# Meeting a mixed surface: an antibody against an antitermination protein

Let us start with the chemical problem. Our target is antitermination protein Q from *Alteromonas*, possibly one domain of it; proteins of this kind let RNA polymerase read through stop signals. The site has two characters. One is a loop, Asn36 to Asn42, with greasy side chains (Val38, Phe40, Ile41) and backbone groups open to hydrogen bonding. The other is a set of helices carrying charge of both signs: Glu10, Glu17 and Asp103 on one side of the ledger, Lys20 and Arg23 on the other. A binder has to satisfy both.

Target: MKDVNQDTSETETLLNEWGKWARMGLGLNIGRGDSNNVYFINDDMALLIDRLVAELKRDRPLLASIVVMYYRSDYNYPMLANALKIGETKARSLHKSAICWIDGALVGFTLEVNIA

The binder is an antibody Fv, with heavy-chain residues marked H: and light-chain residues L:, numbered sequentially along each chain.

Starting binder: VH: EVKLVESGGGLGQPGGSLRLSCATSGFRFYKLIMNWARQPPGKALEWLGFINSQLNSDTTEYSASVKGRFTISRDNSQGILYLQMNTLRAEDSATYYCARMPNPPLDYWGQGTSVTVSS VL: DVLMTQTPLSLPVSLGDQASISCRFSQSLLGSENKNNFEWYLQKSGQSPKLLIYKISNRASGVPDRFSGSGSGTDFTLKISRVEAEDLGVYYCFQSVYLPLTFGGGTKLEIK

The two are predicted to dock like this:
């Protein structure tokens, strides 16, 4: 049996690249030139993360807010705590919960792709 | 615990082909970008290309020096990275390395496999 | 095109010296969200390259604090505060900001 849920560091890496993709691809990066920027996430994967965040928003809107603020808007924990009116320890815990939810959803998608 | 081991090097002929393998263990191979690089004897490292993760559809990027001649592929279930080297040239003689790229350092490298293309 | 120039090509030192290695770009990296994707590697004789510094200034696990990285934009520097025998070898900078990904030409750190 394959263990696909041991480590969420790769999922957090993907979420960081999703945030960069959104800022560069949606015109949020004003400093974009004619350079041949590297993208470490493709459009289809980034759009999948968009859908997963929208799904998370319906069930757990605070976790979805944390994902968007942290990865797309580049918030740190003090900024999250202030904006959401929670303690930094709680912000860190909720952030980890959000990553775990996304990781679990990505594992499910990976299994569907492998089987199909 | 993380291991990468290249194989398949040896003597090639100009215009011929070789296929290199990079066997991996100790990490979730399918989640990571994987790279090939090479180093001719006594010369600098040269990046050859990368292949993206399974969730990013295994898309590839190549250096101009090998584009159209070399193909990077991966077996995500077995954790093996490949480099198919076609239309070999004398300038392809080098030690070939695989390396993983989590975000984004090439943090673990294999020991290398030597390729010699006779002139 | 963005050109990367690593200097010097050879850096003879005595043990205990400070060493400084530079990588310079023809164009600023600050225009990219990947502007910090810059690394230093050490390759000792007969070995594979080994990560020293990632994201400009972060030491990889097990790398002594006598190594430090700095820079932004076009100019990046690796410093070794007191060179030890185990530090000898060829140093490479690497960028993954723009395609193609590139290594610097290398700097051989060697005994005078």
């Amino acid at each position: 049996m394959k263990d696909v849920n041991q480590d969420t560091s790769e999922t957090e890496t993907l979420l960081n690249e999703w945030g960069k993709w959104a800022r560069m691809g949606l015109g949020l990066n004003i400093g974009r030139g004619d350079s041949n920027n590297v993208y470490f996430i493709n459009d289809d994967m980034a759009l999948l993360i968009d859908r997963l965040v929208a799904e998370l928003k319906r069930d757990r809107p605070l976790l979805a807010s944390i994902v968007v603020m942290y990865y797309r808007s580049d918030y740190n924990y003090p900024m999250l705590a202030n904006a959401l009116k929670i303690g930094e320890t709680k912000a860190r815990s909720l952030h980890k919960s959000a990553i775990c939810w996304i990781d679990g959803a990505l594992v499910g998608f990976t299994l569907e792709v492998n089987i199909a | 615990e993380v291991k990468l081991v290249e194989s398949g090097g040896g003597l090639g002929q100009p215009g011929g082909s070789l296929r290199l393998s990079c066997a991996t263990s100790g990490f979730r191979f399918y989640k990571l970008i994987m790279n090939w690089a090479r180093q001719p004897p006594g010369k600098a490292l040269e990046w050859l290309g990368f292949i993206n993760s399974q969730l990013n559809s295994d898309t590839t990027e190549y250096s101009a020096s090998v584009k159209g001649r070399f193909t990077i592929s991966r077996d995500n279930s077995q954790g093996i990275l490949y480099l198919q080297m076609n239309t070999l040239r004398a300038e392809d003689s080098a030690t070939y390395y695989c390396a993983r790229m989590p975000n984004p350092p090439l943090d673990y490298w294999g020991q290398g496999t030597s390729v010699t293309v006779s002139s | 095109d963005v050109l990367m120039t690593q200097t010097p090509l050879s850096l003879p030192v005595s043990l205990g010296d400070q060493a400084s290695i530079s990588c310079r770009f023809s164009q600023s990296l600050l225009g990219s969200e990947n502007k910090n994707n810059f690394e230093w590697y050490l390759q000792k004789s007969g070995q594979s390259p080994k990560l020293l510094i990632y994201k400009i200034s972060n030491r990889a696990s097990g790398v002594p604090d006598r190594f430090s990285g700095s820079g932004s934009g076009t100019d990046f520097t690796l410093k070794i505060s007191r060179v030890e025998a185990e530090d000898l070898g060829v140093y490479y900078c690497f960028q993954s900001v723009y395609l193609p990904l590139t290594f610097g030409g290398g700097t051989k750190l060697e005994i005078k």

Everything here, structures and outcomes alike, comes from a structure prediction model rather than from measurement, and real binding may differ. Each variant is compared with the incumbent, the best design so far, which at first is the starting binder.

## 1. H:p.Asn52Phe/L:p.Asn34Leu

Predicted affinity for the target after H:p.Asn52Phe/L:p.Asn34Leu: greatly reduced. The incumbent stays. H:Asn52, in CDR-H2, uses its side chain to hydrogen-bond the backbone of target Phe40. L:Asn34, in CDR-L1, hydrogen-bonds target Lys20 and the backbone of Val38. With both mutations, the model no longer settles on a binding arrangement. Phe cannot replace the hydrogen bond that Asn52 makes, which may be part of the reason, but the two mutations are not separated.

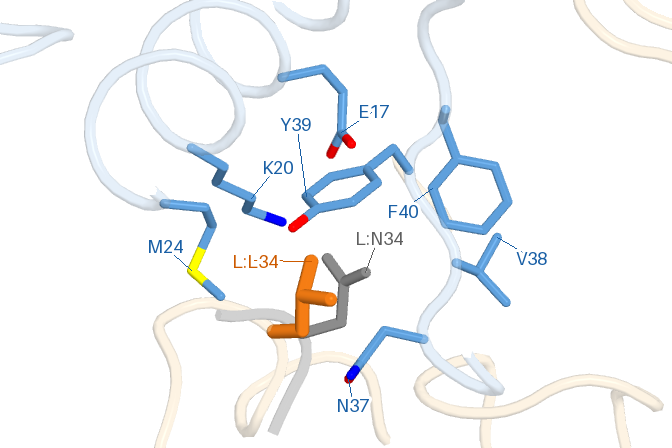
Close-up of L:p.Asn34Leu, old side chain gray, new one orange and target residues blue, including Lys20, Val38 and Phe40. Dashes in these pictures mark polar contacts in a single prediction; some don't hold up in repeat predictions, and the text doesn't count them.

## 2. H:p.Ile33Val/H:p.Phe50Leu

It is H:p.Ile33Val/H:p.Phe50Leu whose consequences for binding are reported here: predicted binding worsens, and by a wide margin. The incumbent stays. H:Ile33, in CDR-H1, packs against target Phe40; H:Phe50, in CDR-H2, covers both Val38 and Phe40. Again the model finds no arrangement it trusts. Both replacements are still greasy but smaller, so a likely reading is that the loop's hydrophobic patch is left underfilled.

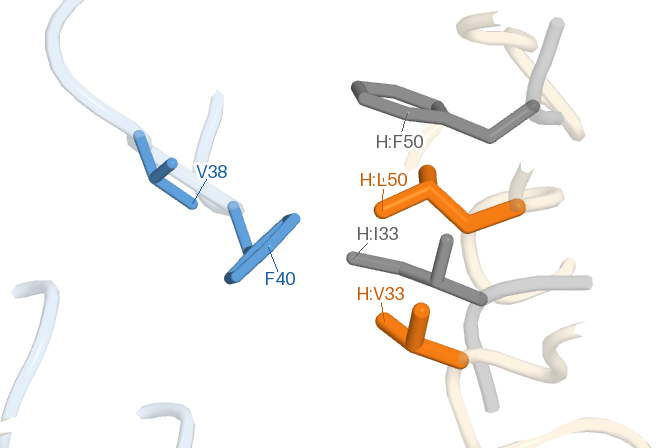
Close-up of H:p.Phe50Leu and H:p.Ile33Val beside target Val38 and Phe40.

## 3. H:p.Arg28Lys/H:p.Leu32Gly

The interface with the target after H:p.Arg28Lys/H:p.Leu32Gly is predicted to be about as stable as before. The incumbent stays. Both residues sit in CDR-H1. H:Arg28 packs on target Asp7 and hydrogen-bonds its backbone; H:Leu32 packs on Glu10. Afterwards Lys28 only grazes Glu10, and Gly32 touches nothing consistently. That is a visible loss of contact for little predicted cost. Lys does keep the positive charge near an acidic residue, which may soften the change.

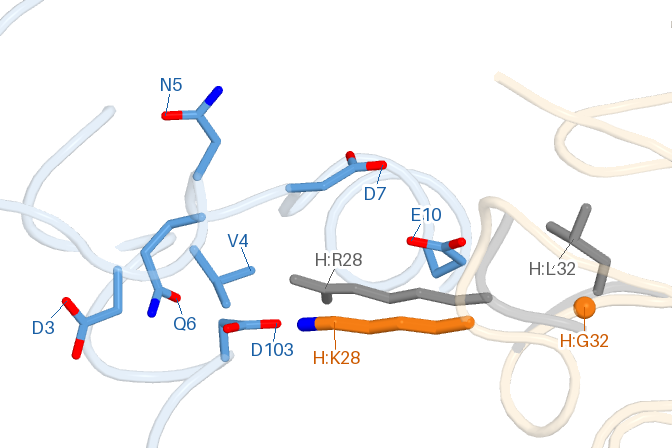
Close-up of H:p.Arg28Lys and H:p.Leu32Gly, with target residues including Asp7, Glu10 and Asp103.

## 4. H:p.Asn103Ser/L:p.Asn34Gly

Think of H:p.Asn103Ser/L:p.Asn34Gly as a neutral edit for predicted binding. The incumbent stays. H:Asn103, in CDR-H3, packs on target Thr13, and Ser103 keeps only a light touch there. At L:34 the side chain disappears, and with it the hydrogen bonds to Lys20 and the Val38 backbone. The binder shifts its position on the target, and L:Leu101 now packs on Val38. That new greasy contact may compensate for some of what is lost.

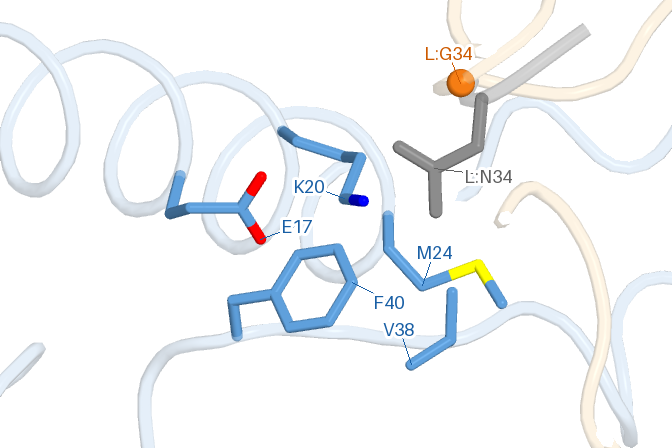
Close-up of L:p.Asn34Gly, with target residues including Lys20, Met24 and Val38.

## 5. L:p.Leu99Ile/L:p.Leu101Asn

Predicted affinity for the target after L:p.Leu99Ile/L:p.Leu101Asn: greatly reduced. The incumbent stays. Both positions are in CDR-L3. L:Leu99 pairs backbone to backbone with target Asn36 and packs on Val38, while L:Leu101 makes only slight contact with Val38. The variant gives no dependable arrangement. Ile is as greasy as Leu and still has a backbone to pair with, so the contacts alone do not explain so large a drop, nor which mutation matters more.

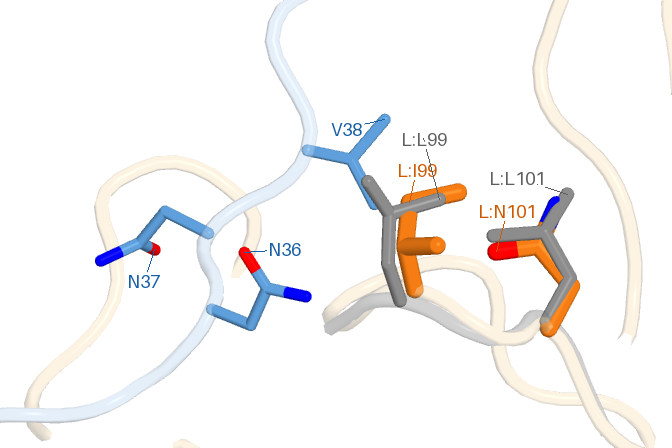
Close-up of L:p.Leu99Ile and L:p.Leu101Asn, laid onto the earlier design's pose, with target Asn36, Asn37 and Val38.

## 6. H:p.Lys31Met

It is H:p.Lys31Met whose consequences for binding are reported here: predicted binding improves. This variant becomes the incumbent. H:Lys31, in CDR-H1, packs on target Glu10 and forms a salt bridge with Asp103. Met31 gives up the salt bridge, stays packed on Glu10 and adds Thr11. Elsewhere, H:Asn56 loses its backbone hydrogen bond to Asn42. Since this mutation stands alone, the gain belongs to it. A plausible reading is that greasy packing on the helix is worth more here than the charge pair.

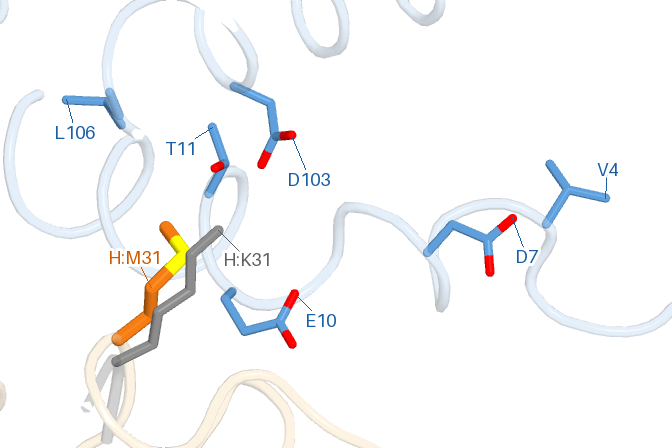
Close-up of H:p.Lys31Met, with target residues including Glu10, Thr11 and Asp103.

## 7. H:p.Asn103Asp/L:p.Gly31His

The interface with the target after H:p.Asn103Asp/L:p.Gly31His is predicted to be about as stable as before. The incumbent, with Met31, stays. H:Asn103 packs on target Thr13 and hydrogen-bonds it through its own backbone; Asp103 merely brushes it. L:31, in CDR-L1, has no lasting contact with the target as Gly or as His. The backbone hydrogen bond from H:Asn56 to Asn42 returns, which may offset the weaker hold on Thr13.

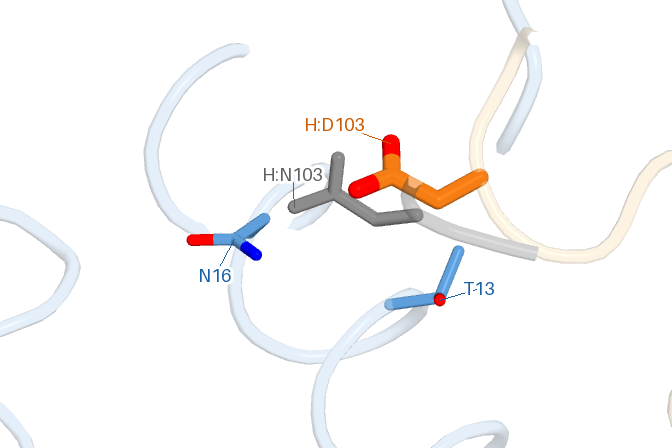
Close-up of H:p.Asn103Asp beside target Thr13 and Asn16.

## 8. L:p.Ser32Arg/L:p.Leu99Phe

Think of L:p.Ser32Arg/L:p.Leu99Phe as a downgrade to predicted binding. The incumbent stays. L:Ser32, in CDR-L1, hydrogen-bonds target Asn37; Arg32 hardly meets it. L:Phe99, in CDR-L3, keeps what Leu had, the backbone pairing with Asn36 and the packing on Val38. The damage spreads, though: H:Phe50 no longer packs on Val38, nor L:Glu33 on Lys20. Bulkier side chains at both positions may disturb their neighbors, but neither mutation can be singled out.

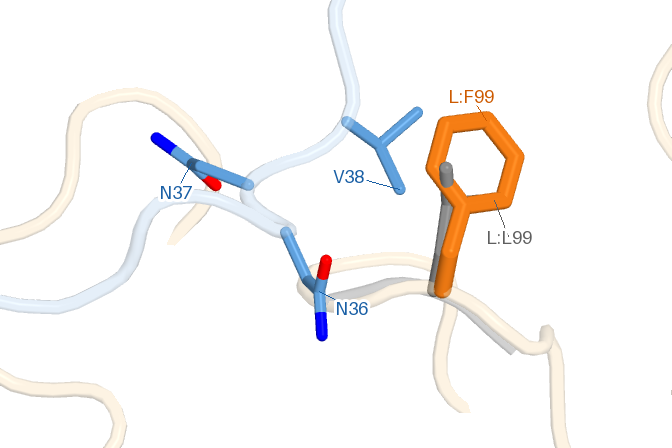
Close-up of L:p.Leu99Phe beside target Asn36, Asn37 and Val38.

## 9. L:p.Ser61Lys

Predicted affinity for the target after L:p.Ser61Lys: essentially unchanged. The incumbent stays. L:61 lies in CDR-L2, and neither Ser nor Lys holds a steady contact there. The backbone hydrogen bond from H:Asn56 to target Asn42 reappears, without a clear predicted benefit. The simplest inference is that a new charge with no settled partner contributes little.

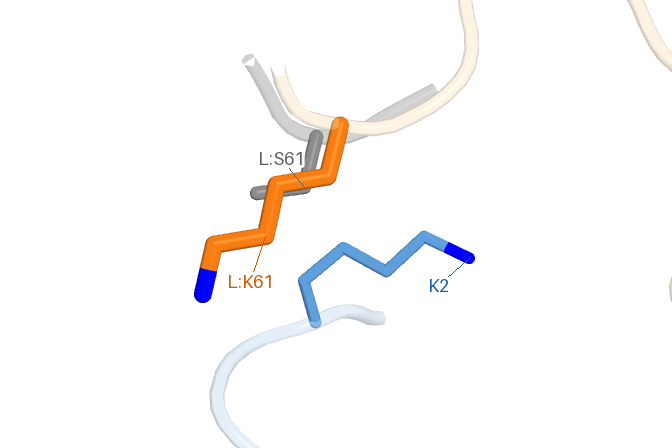
Close-up of L:p.Ser61Lys, with target Lys2.

## 10. H:p.Leu55Lys/L:p.Gln27His

It is H:p.Leu55Lys/L:p.Gln27His whose consequences for binding are reported here: predicted binding worsens drastically. The incumbent stays. H:Leu55, in CDR-H2, packs on target Met45 and Phe109, a thoroughly greasy setting. L:Gln27, in CDR-L1, has no steady contact to lose. The model cannot place the variant with any confidence. Putting a charged Lys against Met and Phe is the likelier culprit, though the pair was only tried together.

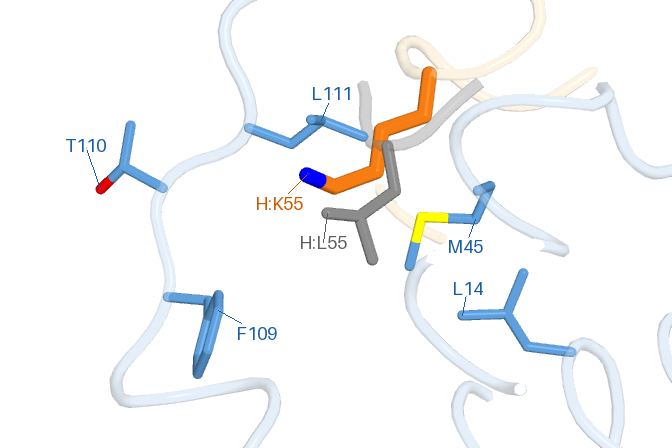
Close-up of H:p.Leu55Lys, with target residues including Met45 and Phe109.

## 11. H:p.Asn56Leu/L:p.Asn34Asp

The interface with the target after H:p.Asn56Leu/L:p.Asn34Asp is predicted to be far less stable. The incumbent stays. H:Asn56, in CDR-H2, packs on target Ile41, Asn42 and Met45, and its side chain hydrogen-bonds the Asn42 backbone. L:Asn34 makes its familiar hydrogen bonds to Lys20 and the Val38 backbone. No reliable arrangement survives. Leu can pack but cannot hydrogen-bond, so the lost grip on Asn42 may contribute; the share owed to Asp34 is unknown.

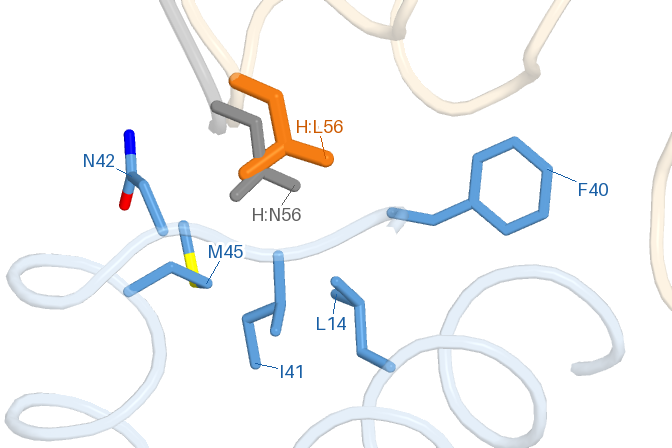
Close-up of H:p.Asn56Leu, with target residues including Ile41, Asn42 and Met45.

## 12. H:p.Tyr30His/L:p.Gly31Gln

Think of H:p.Tyr30His/L:p.Gly31Gln as a neutral edit for predicted binding. The incumbent stays. H:Tyr30, in CDR-H1, packs on target Thr110, and His30 does the same. L:31 remains without a lasting contact, now as Gln. His is smaller than Tyr but still a flat aromatic ring, which probably suffices for this modest contact.

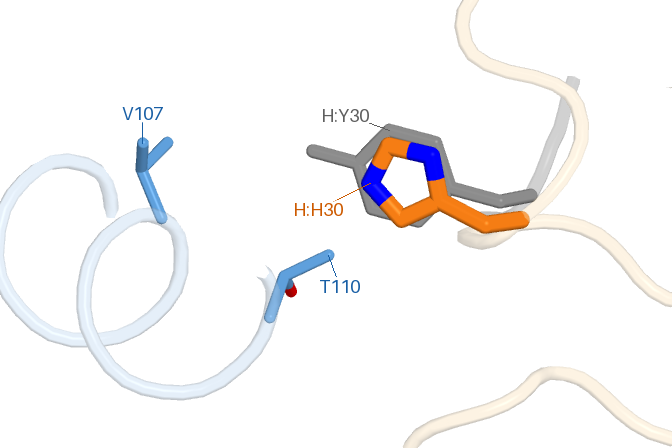
Close-up of H:p.Tyr30His beside target Val107 and Thr110.

## 13. H:p.Arg28Tyr/H:p.Pro102Leu

Predicted affinity for the target after H:p.Arg28Tyr/H:p.Pro102Leu: greatly reduced. The incumbent stays. In this incumbent H:Arg28 is busy: it forms salt bridges with target Glu10 and Asp103, packs on Glu10, hydrogen-bonds the Asp7 backbone, and adds a hydrogen bond from its own backbone to Glu10. H:Pro102, in CDR-H3, makes only slight contact with Thr13. The variant has no dependable arrangement. Tyr lacks the positive charge that these acidic residues favor, a sensible partial explanation, with Leu102 still a possible contributor.

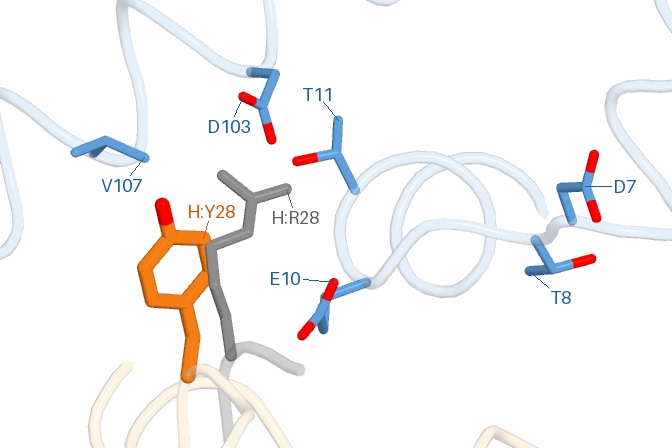
Close-up of H:p.Arg28Tyr, with target residues including Asp7, Glu10 and Asp103.

## 14. H:p.Pro102Phe/L:p.Tyr98Phe

It is H:p.Pro102Phe/L:p.Tyr98Phe whose consequences for binding are reported here: predicted binding improves. This variant becomes the incumbent. H:Pro102 had little contact beyond a brush with target Thr13; Phe102 packs on Ser9, Glu10 and Thr13. L:98, in CDR-L3, packs on Asn36 and Asn37 both before, as Tyr, and after, as Phe. The larger aromatic surface at H:102 is the visible change and a reasonable explanation, though the two mutations arrive together.

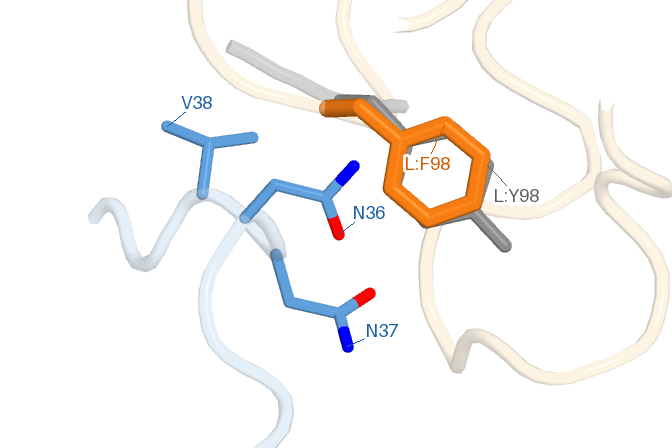
Close-up of L:p.Tyr98Phe beside target Asn36, Asn37 and Val38.

## 15. H:p.Phe27Leu/H:p.Tyr108Phe

The interface with the target after H:p.Phe27Leu/H:p.Tyr108Phe is predicted to be far less stable. The incumbent, now with Met31, Phe102 and L:Phe98, stays. H:Phe27, in CDR-H1, just reaches target Glu10, and Leu27 does not. H:108, in CDR-H3, has no steady contact in either form. Next door, H:Arg28 loses its backbone hydrogen bond to Glu10. These changes are small beside so large a predicted drop, and the contacts leave most of it unexplained.

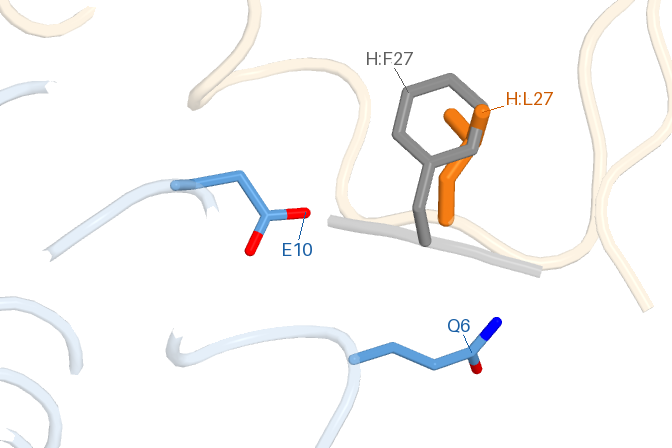
Close-up of H:p.Phe27Leu beside target Gln6 and Glu10.

## 16. H:p.Asn103Asp/H:p.Pro105Ala

Think of H:p.Asn103Asp/H:p.Pro105Ala as an upgrade to predicted binding. This variant becomes the incumbent. Both positions are in CDR-H3. H:103 packs on target Thr13 and hydrogen-bonds Asn16, as Asn and equally as Asp. H:105 has no lasting contact, as Pro or as Ala. Around them, H:Pro104 gains packing on Phe40 while H:Phe102 gives up Glu10. Perhaps the loop simply settles better, but the contacts do not say which mutation helps.

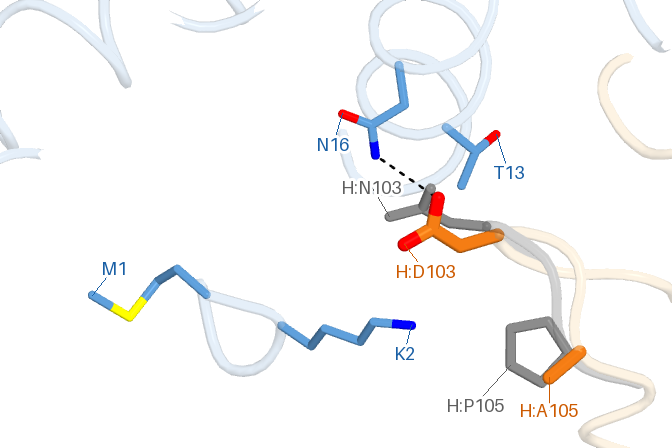
Close-up of H:p.Asn103Asp and H:p.Pro105Ala, with target residues including Thr13 and Asn16.

## 17. H:p.Phe27Trp/H:p.Ile33Leu

Predicted affinity for the target after H:p.Phe27Trp/H:p.Ile33Leu: reduced. The incumbent stays. H:Phe27 grazes target Glu10, whereas Trp27 grazes Asp7 instead. H:Leu33 still packs on Phe40, as Ile did. The losses lie nearby: H:Arg28 gives up its packing and backbone hydrogen bond on Glu10, and H:Asn56 its packing on Ile41. The bulkier Trp may be pushing CDR-H1 out of place, although Leu33 cannot be cleared.

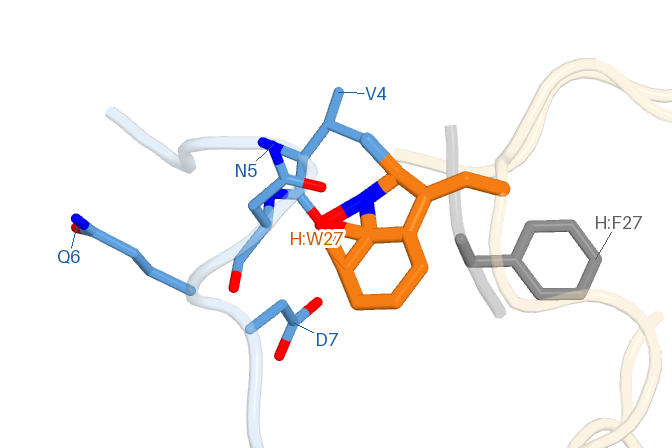
Close-up of H:p.Phe27Trp, the old binder laid onto the new pose, with target residues including Gln6 and Asp7.

## The design we end with

The best design is the one from variant 16. It carries H:p.Lys31Met/H:p.Pro102Phe/H:p.Asn103Asp/H:p.Pro105Ala and L:p.Tyr98Phe, and is predicted to bind far better than the starting binder.

Final binder: VH: EVKLVESGGGLGQPGGSLRLSCATSGFRFYMLIMNWARQPPGKALEWLGFINSQLNSDTTEYSASVKGRFTISRDNSQGILYLQMNTLRAEDSATYYCARMFDPALDYWGQGTSVTVSS VL: DVLMTQTPLSLPVSLGDQASISCRFSQSLLGSENKNNFEWYLQKSGQSPKLLIYKISNRASGVPDRFSGSGSGTDFTLKISRVEAEDLGVYYCFQSVFLPLTFGGGTKLEIK

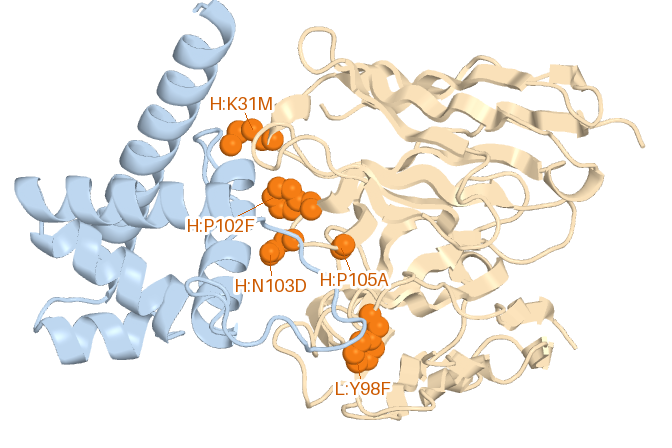
The whole final complex, target pale blue and binder pale orange, with side chains that differ from the start as orange spheres.

## What this target wants from a binder

Against the loop from Asn36 to Asn42, the predictions favor greasy side chains of the right size backed by hydrogen bonds to the backbone. H:Phe50 and H:Ile33 cover Phe40, and every variant that altered either one fared worse, always with a partner mutation. H:Leu55 should stay greasy beside Met45. H:Asn52 and H:Asn56 are best kept as side chains that can both fit and hydrogen-bond. On the light chain, Leu99 is best left alone, since Ile and Phe both came with losses. L:Asn34 is subtler: Gly was tolerated in company, while Leu and Asp appeared only in variants that failed.

Against the helices, the predictions favor a positive charge at H:28, facing Glu10 and Asp103; Lys was tolerated there, and Tyr came with a large loss. Charge is not wanted everywhere, however. At H:31, Met alone outperformed Lys, the clearest single lesson here. An aromatic at H:102, reaching Ser9 and Thr13, looks favorable, with its credit shared with L:Phe98. Asp at H:103 was neutral in one setting and part of a gain in another, so its own value is open.

What to avoid, then, is shrinking the greasy contacts at Phe40, placing charge against Met45, and disturbing H:Phe27, which touches little yet came with losses both times it changed. Positions without steady contact, such as L:31 and L:61, offer little predicted return.